Interviewer: What is the target?

Designer: The nitrogen fixation protein NifX from Caenispirillum bisanense, possibly just one domain of it. The binder is a nanobody.

Interviewer: Here are the starting sequences, each numbered sequentially along its chain, with no special antibody scheme.

Target: MKIALATQDCTRVDAHFGWAAHFMLYDVTPDGARFLRLVRFRGPLAADGDASKLAPKLRALRGCRLVLASAVGLEARAHLRRMDVEPVTALAGAPVDAALGALRDTLRRRPPPWLRRALQSERRRPPP

Nanobody: EVQLVESGGGLVQAGGSLRLSCVASGIISDGNMLAWYRQPPGNERDWVATIYEDLILYADSVKGRFTVSRDNAKNTLYLQMNSLEPEDTATYYCWDNSRLIWGQGTLVTVSS

Backbone model:
């Protein structure tokens, strides 16, 4: 499955969705994680209330099933729901390799109930 | 399996310079995200620098003193370290973020 990680400096899942400097895109399977590309976002990294800045982030998530971020605002969640992209904050602050490892481990075996609940916690979505 | 091998570490006086190399056993290109990390004695591993295409990022503690670069023809990542300080003493690790692999590390010791 294709996923995105919201990051400021490409080291951790540490960015708010709306203010992320970068999305790191991966294809995650039971066999591993493959880096696809980095998407860079221009402009201020702090909140400015401009909802039009969501459009480039939403376009970058085409074909993704998950986006990992430190936080996701209500407006962004509504857009992500329409795109069938699950926002996940349960791995906030995790190093990139640890977050990818957790997802890979989940795919290799039956997901633990906590991870399944986290994927369902605030939004429903069809399975990938 | 691709492996990363760091070299160029050693003992250097404060104010000195070193160049670290990381040779990959597989092909690296501008589409690979590569990084340097360091682990000071008794401490956690800290990020140093990242290179991806034309994007270069540095930790604040090394900005202006360290330069990351690569030679794709040689499958090699470099770290040029200038104006070294005793606080730069660490084991330096190469990281391929695209493949999720670490090198074995090279020790840098900066004496006062």
């Amino acid at each position: 499955m294709k996923i995105a990680l919201a990051t400021q400096d490409c080291t951790r899942v540490d960015a708010h969705f709306g203010w992320a400097a970068h999305f790191m895109l991966y294809d995650v399977t039971p066999d591993g994680a493959r880096f696809l590309r980095l998407v860079r976002f221009r402009g201020p990294l702090a909140a400015d209330g401009d909802a039009s800045k969501l459009a480039p982030k939403l376009r970058a998530l085409r074909g993704c099933r998950l986006v990992l971020a430190s936080a996701v605002g209500l407006e962004a969640r509504a857009h992500l729901r329409r795109m069938d992209v699950e926002p996940v904050t349960a791995l906030a602050g995790a190093p990139v390799d640890a977050a990818l490892g957790a997802l890979r481990d989940t795919l290799r075996r039956r997901p633990p109930p906590w991870l399944r609940r986290a994927l369902q916690s605030e939004r429903r979505r069809p399975p990938p | 399996e691709v492996q990363l091998v760091e070299s160029g570490g050693g003992l250097v006086q404060a104010g000195g310079s070193l160049r670290l190399s990381c040779v990959a056993s597989g092909i690296i290109s501008d589409g690979n995200m590569l990084a340097w990390y360091r682990q000071p004695p008794g401490n956690e591993r800290d990020w140093v620098a990242t290179i991806y295409e034309d994007l270069i990022l540095y930790a604040d503690s090394v900005k202006g003193r360290f330069t990351v670069s690569r030679d794709n023809a040689k499958n090699t990542l470099y770290l040029q370290m200038n104006s070294l300080e005793p606080e730069d003493t660490a084991t330096y690790y190469c990281w391929d973020n695209s493949r999720l692999i670490w090198g074995q590390g090279t020790l840098v010791t900066v004496s006062s």

Where is the site?

Designer: It spans target strands carrying H22, M24, Y26, A33, F35, L38 and R40, a loop from Q8 to R12, and P95 with the helical V96, D97 and L100. All structures and outcomes here are computed rather than measured. Each trial is compared with the best design so far, the reference.

Interviewer: Is L55→Y + N97→V in the nanobody harmful or helpful to the complex?

Designer: Helpful, by prediction, so this becomes the reference. In CDR2, L55 rests against the target's R40, while tyrosine also reaches H22 and L38 and hydrogen-bonds to H22. In CDR3, N97 hydrogen-bonds to the target's Y26, and valine keeps a bond through its backbone, so a polar side chain seems unnecessary. Binder W95 gains target V96, although binder M33 loses M24 and binder D54 loses its salt bridge to R40. Neither substitution can take sole credit.

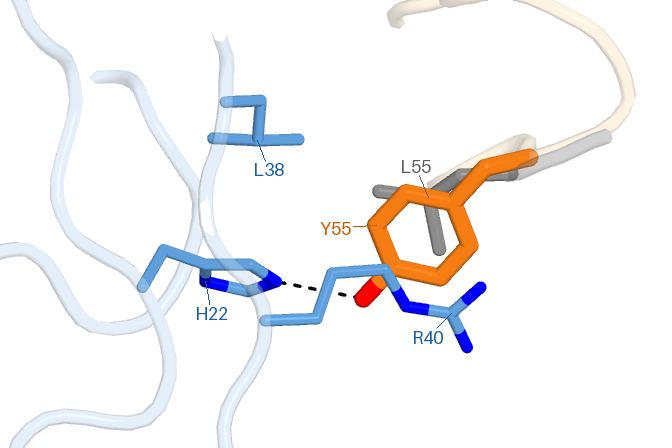
L55→Y beside H22, L38 and R40, with the old side chain gray, the new one orange and target residues blue. Each close-up shows one of several predicted models, with close polar atoms joined by dashes; only those that persist from model to model count as bonds in the text.

Interviewer: How does V97→G + S98→N affect the favourability of binding?

Designer: Predicted favourability drops sharply, and the nanobody cannot be placed reliably. In the reference, V97 bonds to the target's Y26, while S98 lies against target F35 and shares a backbone-to-backbone hydrogen bond with it. Flexible glycine may loosen this stretch of CDR3, or the larger asparagine may crowd it.

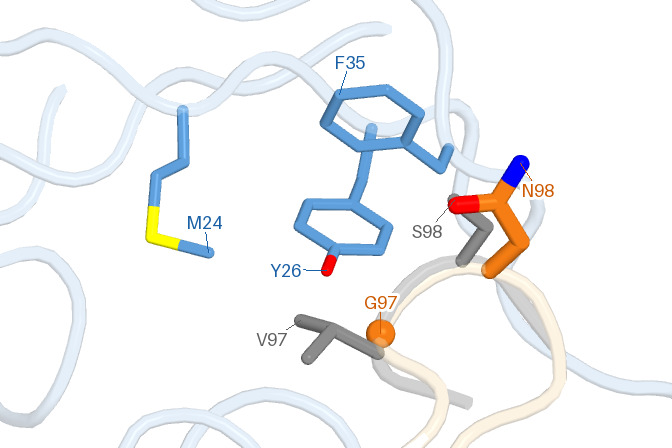
V97→G + S98→N near the target's M24, Y26 and F35.

Interviewer: Is G31→T + Y55→D harmful or helpful?

Designer: Very harmful, apparently, with no dependable complex predicted. G31 in CDR1 only grazes the target's F35, whereas Y55 covers H22, L38 and R40. Aspartate might seem a partner for that arginine, but it gives up the ring's broad surface. Threonine could also restrict the backbone of CDR1.

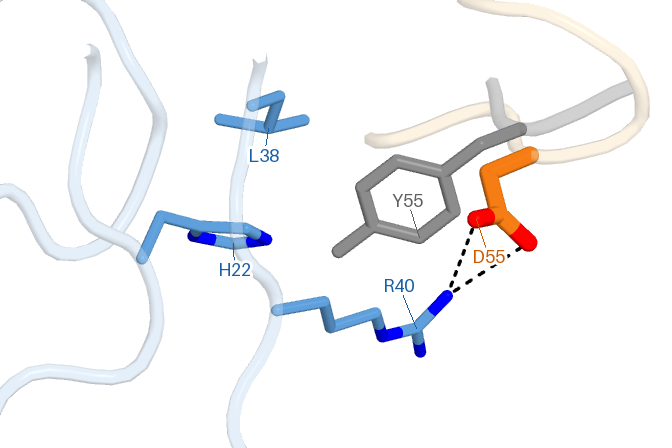
Y55→D with the target's H22, L38 and R40.

Interviewer: Is the M33→V + Y55→L variant worse at binding than the reference?

Designer: No, it is predicted to be far better, and becomes the new reference. In CDR1, M33 touches the target's C10, F35 and L38, while the shorter valine sits against M24 and F35. The restored L55 keeps H22 and R40, without tyrosine's hydrogen bond or L38 contact.

Binder Y52 loses F35, but framework Y37 now touches and hydrogen-bonds to target T11, and T50 in CDR2 bonds to the backbone of target D9. Smaller side chains may let the nanobody settle closer to that loop, though the two substitutions come together.

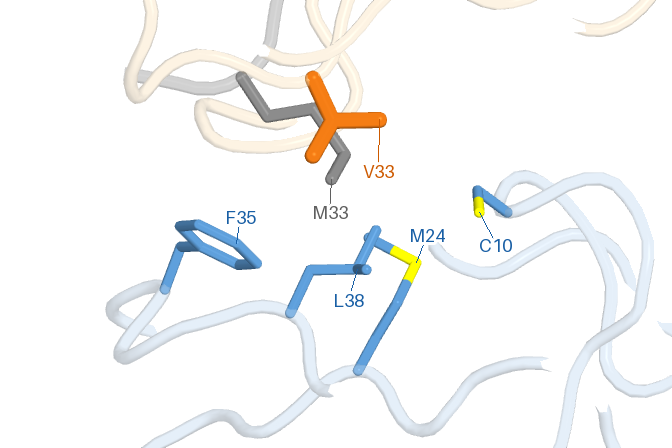
M33→V among the target's C10, M24, F35 and L38.

Interviewer: Can L57→F + S98→E be regarded as beneficial for engaging the target?

Designer: No, it looks strongly detrimental, and the prediction finds no convincing arrangement. L57 in CDR2 leans on the target's D9, and S98 on its F35. A rigid ring may not fit beside the loop, and glutamate brings length and charge to a nonpolar neighbour.

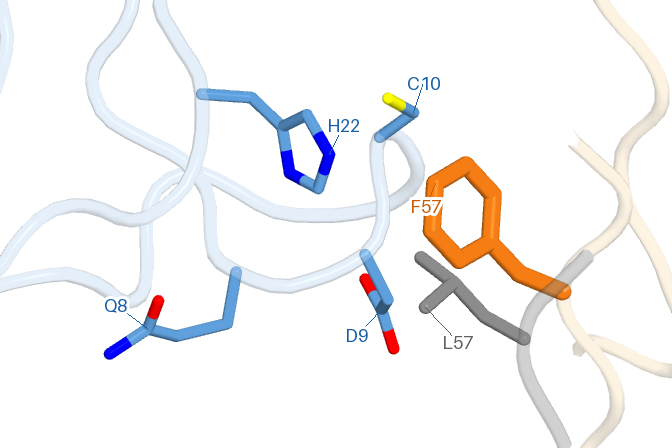
L57→F near the target's Q8, D9, C10 and H22.

Interviewer: Does D54→Q + S98→M harm or help the complex?

Designer: It is predicted to do great harm, leaving the binding mode unresolved. Neutral glutamine cannot form the salt bridge that D54 makes with the target's R40 in this reference. Methionine could suit the target's F35 chemically, but may need more room than serine's place offers.

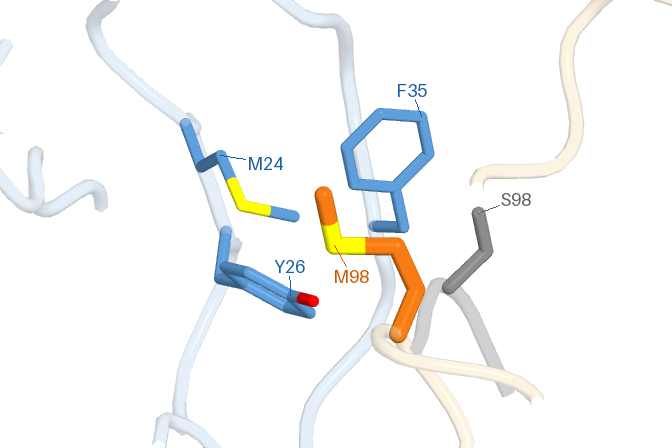
S98→M laid onto the earlier design's pose, near the target's M24, Y26 and F35.

Interviewer: What does G31→P + L55→T do to the favourability of binding?

Designer: It is essentially unaffected in the prediction, so the reference stays. Proline loses glycine's faint touch on the target's F35. Threonine only brushes R40, where leucine lies against both H22 and R40, and the salt bridge from binder D54 disappears. However, binder Y52 gains target C10 and H22, hydrogen-bonding to the latter, which may compensate.

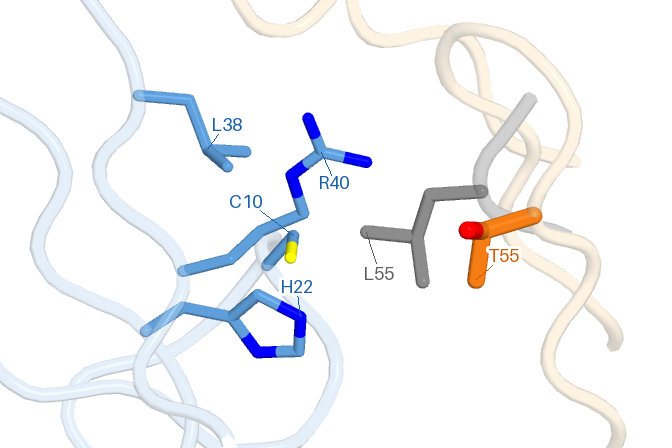
L55→T with the target's C10, H22, L38 and R40.

Interviewer: Is T50→I + S98→A harmful or helpful?

Designer: Severely harmful, it appears, as no trustworthy complex is predicted. Isoleucine lacks the hydroxyl with which T50 can bond to the target's D9 backbone. Alanine removes serine's hydroxyl beside target F35, and since it is smaller, crowding cannot explain every setback involving position 98. Either polar group might matter.

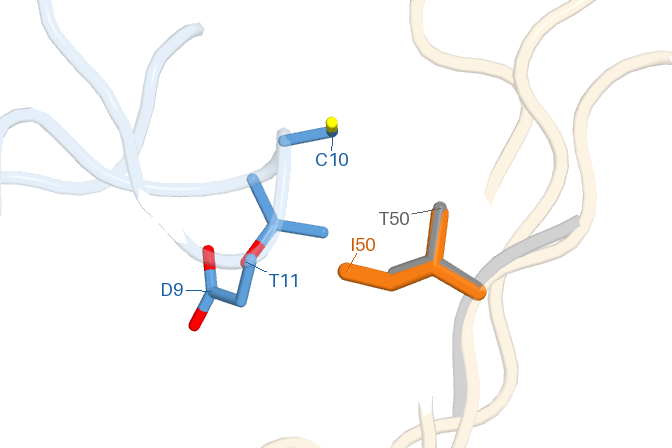
T50→I laid onto the earlier design's pose, beside the target's D9, C10 and T11.

Interviewer: Does the G31→Y + L100→W variant bind worse than the reference?

Designer: Yes, far worse by prediction, with its placement uncertain. The binder's L100, in CDR3, nestles against D97 and L100 on the target helix, and tryptophan may be too bulky there. Tyrosine also adds a large ring where G31 scarcely meets target F35.

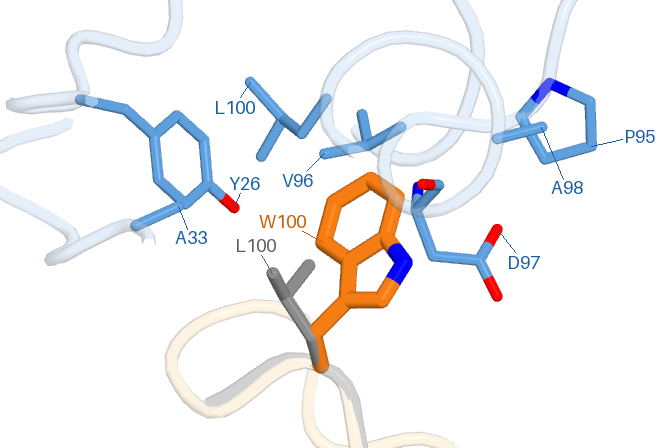
L100→W laid onto the earlier design's pose, near the target's Y26, A33, D97 and L100.

Interviewer: Can G31→Q + V97→G be considered beneficial for engagement?

Designer: No, it is predicted to be highly detrimental, and no clear pose emerges. Besides its backbone bond to Y26, V97 now contacts the target's T11, M24 and V96. Glycine strips away that nonpolar filling. This is a plausible cause, since G31 has so little contact, although glutamine could disturb CDR1.

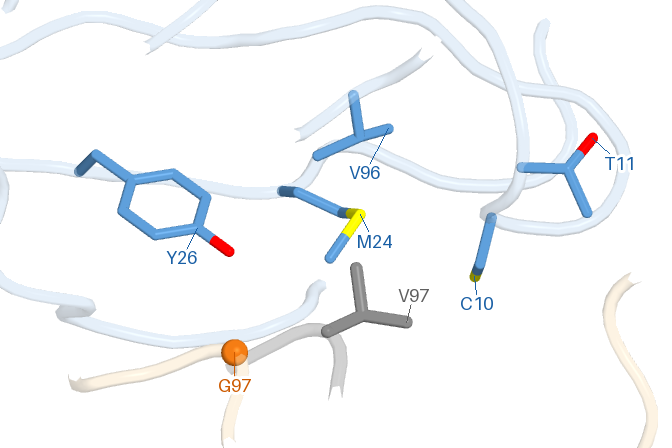
V97→G amid the target's T11, M24, Y26 and V96.

Interviewer: Is A35→V + L55→I harmful or helpful to the complex?

Designer: Harmful, by a large predicted margin, although a complex is still modelled. A35 in CDR1 just skims the target's T11, and valine presses against it. Isoleucine keeps leucine's contact with R40 but loses H22.

Binder Y37 loses its hydrogen bond and packing with T11, and V33 loses target F35. New contacts do not make up for this: binder R45 forms a salt bridge with target D97, T50 meets C10, and Y52 bonds to H22. Valine may be displacing Y37 from the loop, but isoleucine could contribute too.

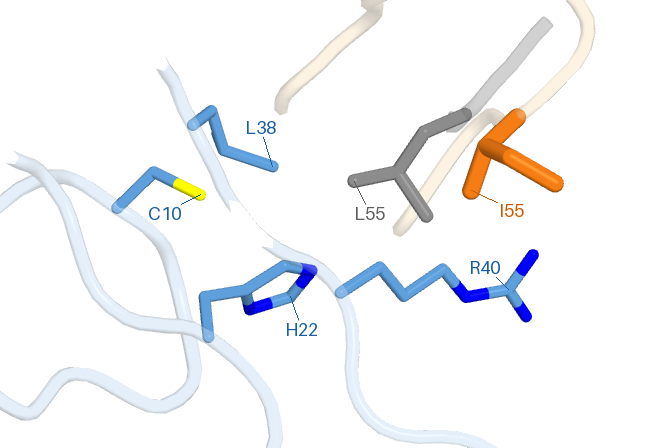
L55→I beside the target's C10, H22, L38 and R40.

Interviewer: How is the favourability of binding affected by L55→G + L57→I?

Designer: It falls steeply in the prediction, which yields no reliable docking. Glycine removes the side chain lying against the target's H22 and R40 and may loosen CDR2. Isoleucine branches nearer the backbone than L57, so it may fit differently against target D9.

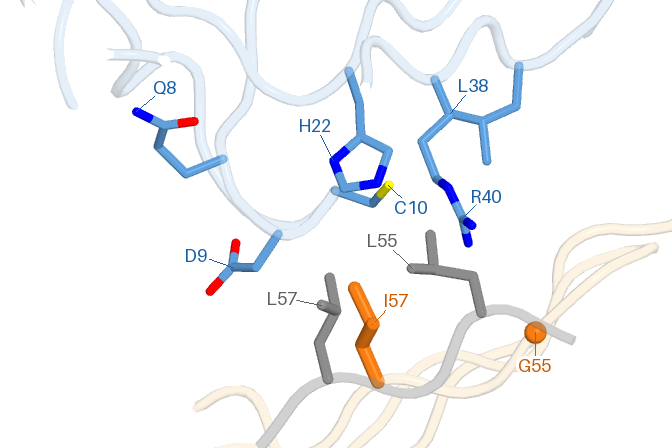
L55→G + L57→I near the target's D9, C10, H22 and R40.

Interviewer: Is L55→Y + V97→P harmful or helpful?

Designer: Decidedly harmful, apparently, with no settled complex predicted. Tyrosine has already been accommodated beside the target's H22 and R40, albeit alongside M33, so suspicion falls on proline. It has no backbone NH to donate and constrains the chain, which could disrupt V97's bond to target Y26 and its fit among T11, M24 and V96.

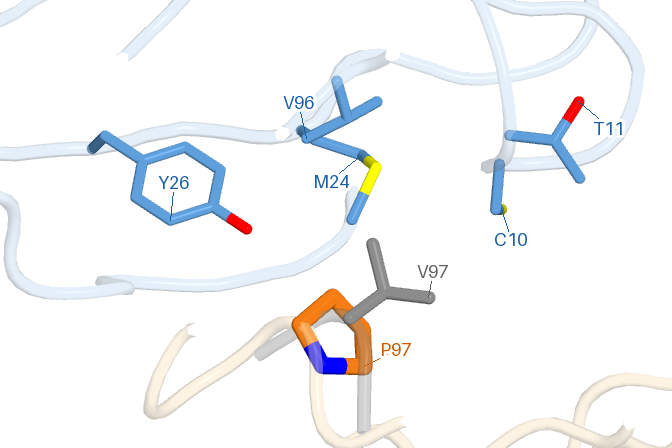
V97→P with the target's T11, M24, Y26 and V96.

Interviewer: Is the D54→Y + L100→Y variant a worse binder than the reference?

Designer: Yes, it is expected to be much worse, and its position on the target is undetermined. One tyrosine removes the charge that pairs with the target's R40. The other replaces leucine with a longer, rigid side chain against the target's D97 and L100. An earlier variant loses the salt bridge without penalty, so that loss may not be the whole explanation.

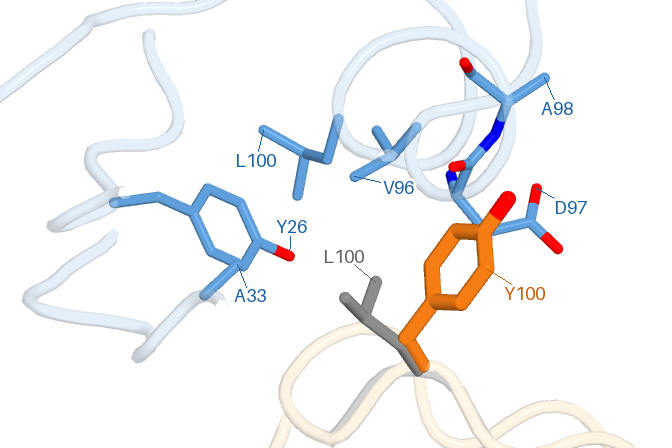
L100→Y laid onto the earlier design's pose, near the target's Y26, V96, D97 and L100.

Interviewer: Can W95→R + L100→N be regarded as beneficial for engaging the target?

Designer: No, the prediction is strongly unfavourable and offers no credible pose. W95 in CDR3 spans the target's T11, P95 and D97. Arginine could in principle pair with D97, but sacrifices the broad ring, while asparagine puts a polar group against the target's L100. Both probably erode nonpolar packing.

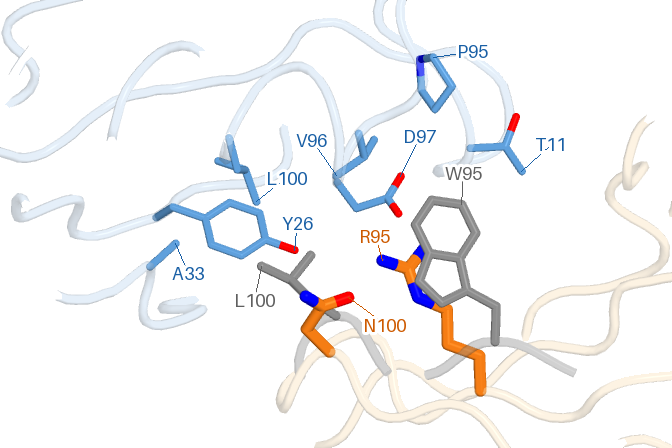
W95→R + L100→N near the target's T11, P95, D97 and L100.

Interviewer: Does S98→Y + L100→I harm or help the complex?

Designer: It is predicted to harm it badly, leaving no well-defined complex. Tyrosine is much larger than the serine beside the target's F35, and isoleucine alters the shape meeting the target's D97 and L100. The contacts cannot tell us which matters more.

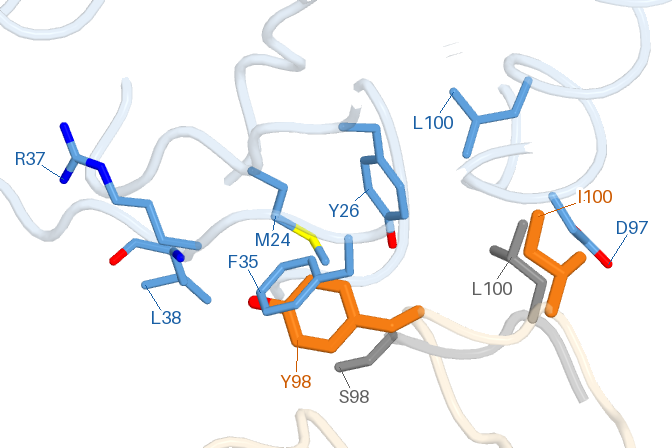
S98→Y + L100→I laid onto the earlier design's pose, near the target's Y26, F35, D97 and L100.

Interviewer: Which design is best overall?

Designer: The one from the fourth trial, with a confidently modelled interface and far better predicted binding than the start. Position 55 is leucine again, so the net change is M33→V + N97→V.

Final nanobody: EVQLVESGGGLVQAGGSLRLSCVASGIISDGNVLAWYRQPPGNERDWVATIYEDLILYADSVKGRFTVSRDNAKNTLYLQMNSLEPEDTATYYCWDVSRLIWGQGTLVTVSS

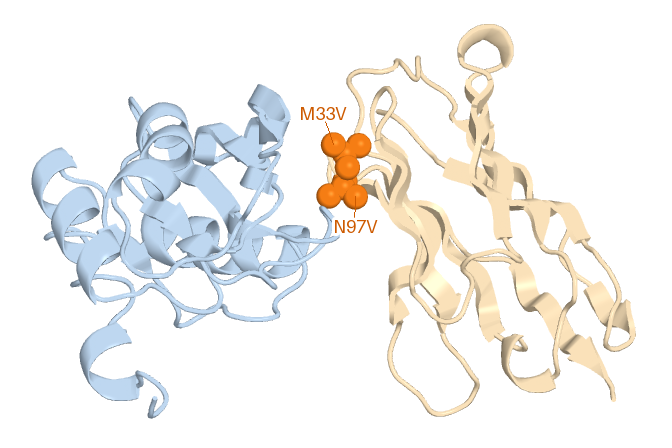
The whole final complex, with the target pale blue, the binder pale orange and side chains differing from the start as orange spheres.

Interviewer: What does this target want from a binder?

Designer: The predictions favor compact nonpolar side chains at the centre: binder V33 against M24 and F35, and V97 against T11, M24 and V96, its backbone bonding to Y26. Small S98 sits beside F35.

At the target loop, they favor hydrogen bonds from binder Y37 to T11 and T50 to D9, with packing from W47 and L57. Around the helix, binder W95 and L100 supply nonpolar surface, and W102 bonds to D97. Along the strands, binder Y52 meets L38, L55 meets H22 and R40, and D54 pairs with R40, though this edge tolerates some rearrangement.

The predictions argue against glycine or proline at binder position 97, aspartate or glycine at 55, enlarging A35, and replacing S98, L100, W95, T50 or L57. Because substitutions always come in pairs, each warning about a single position remains an inference.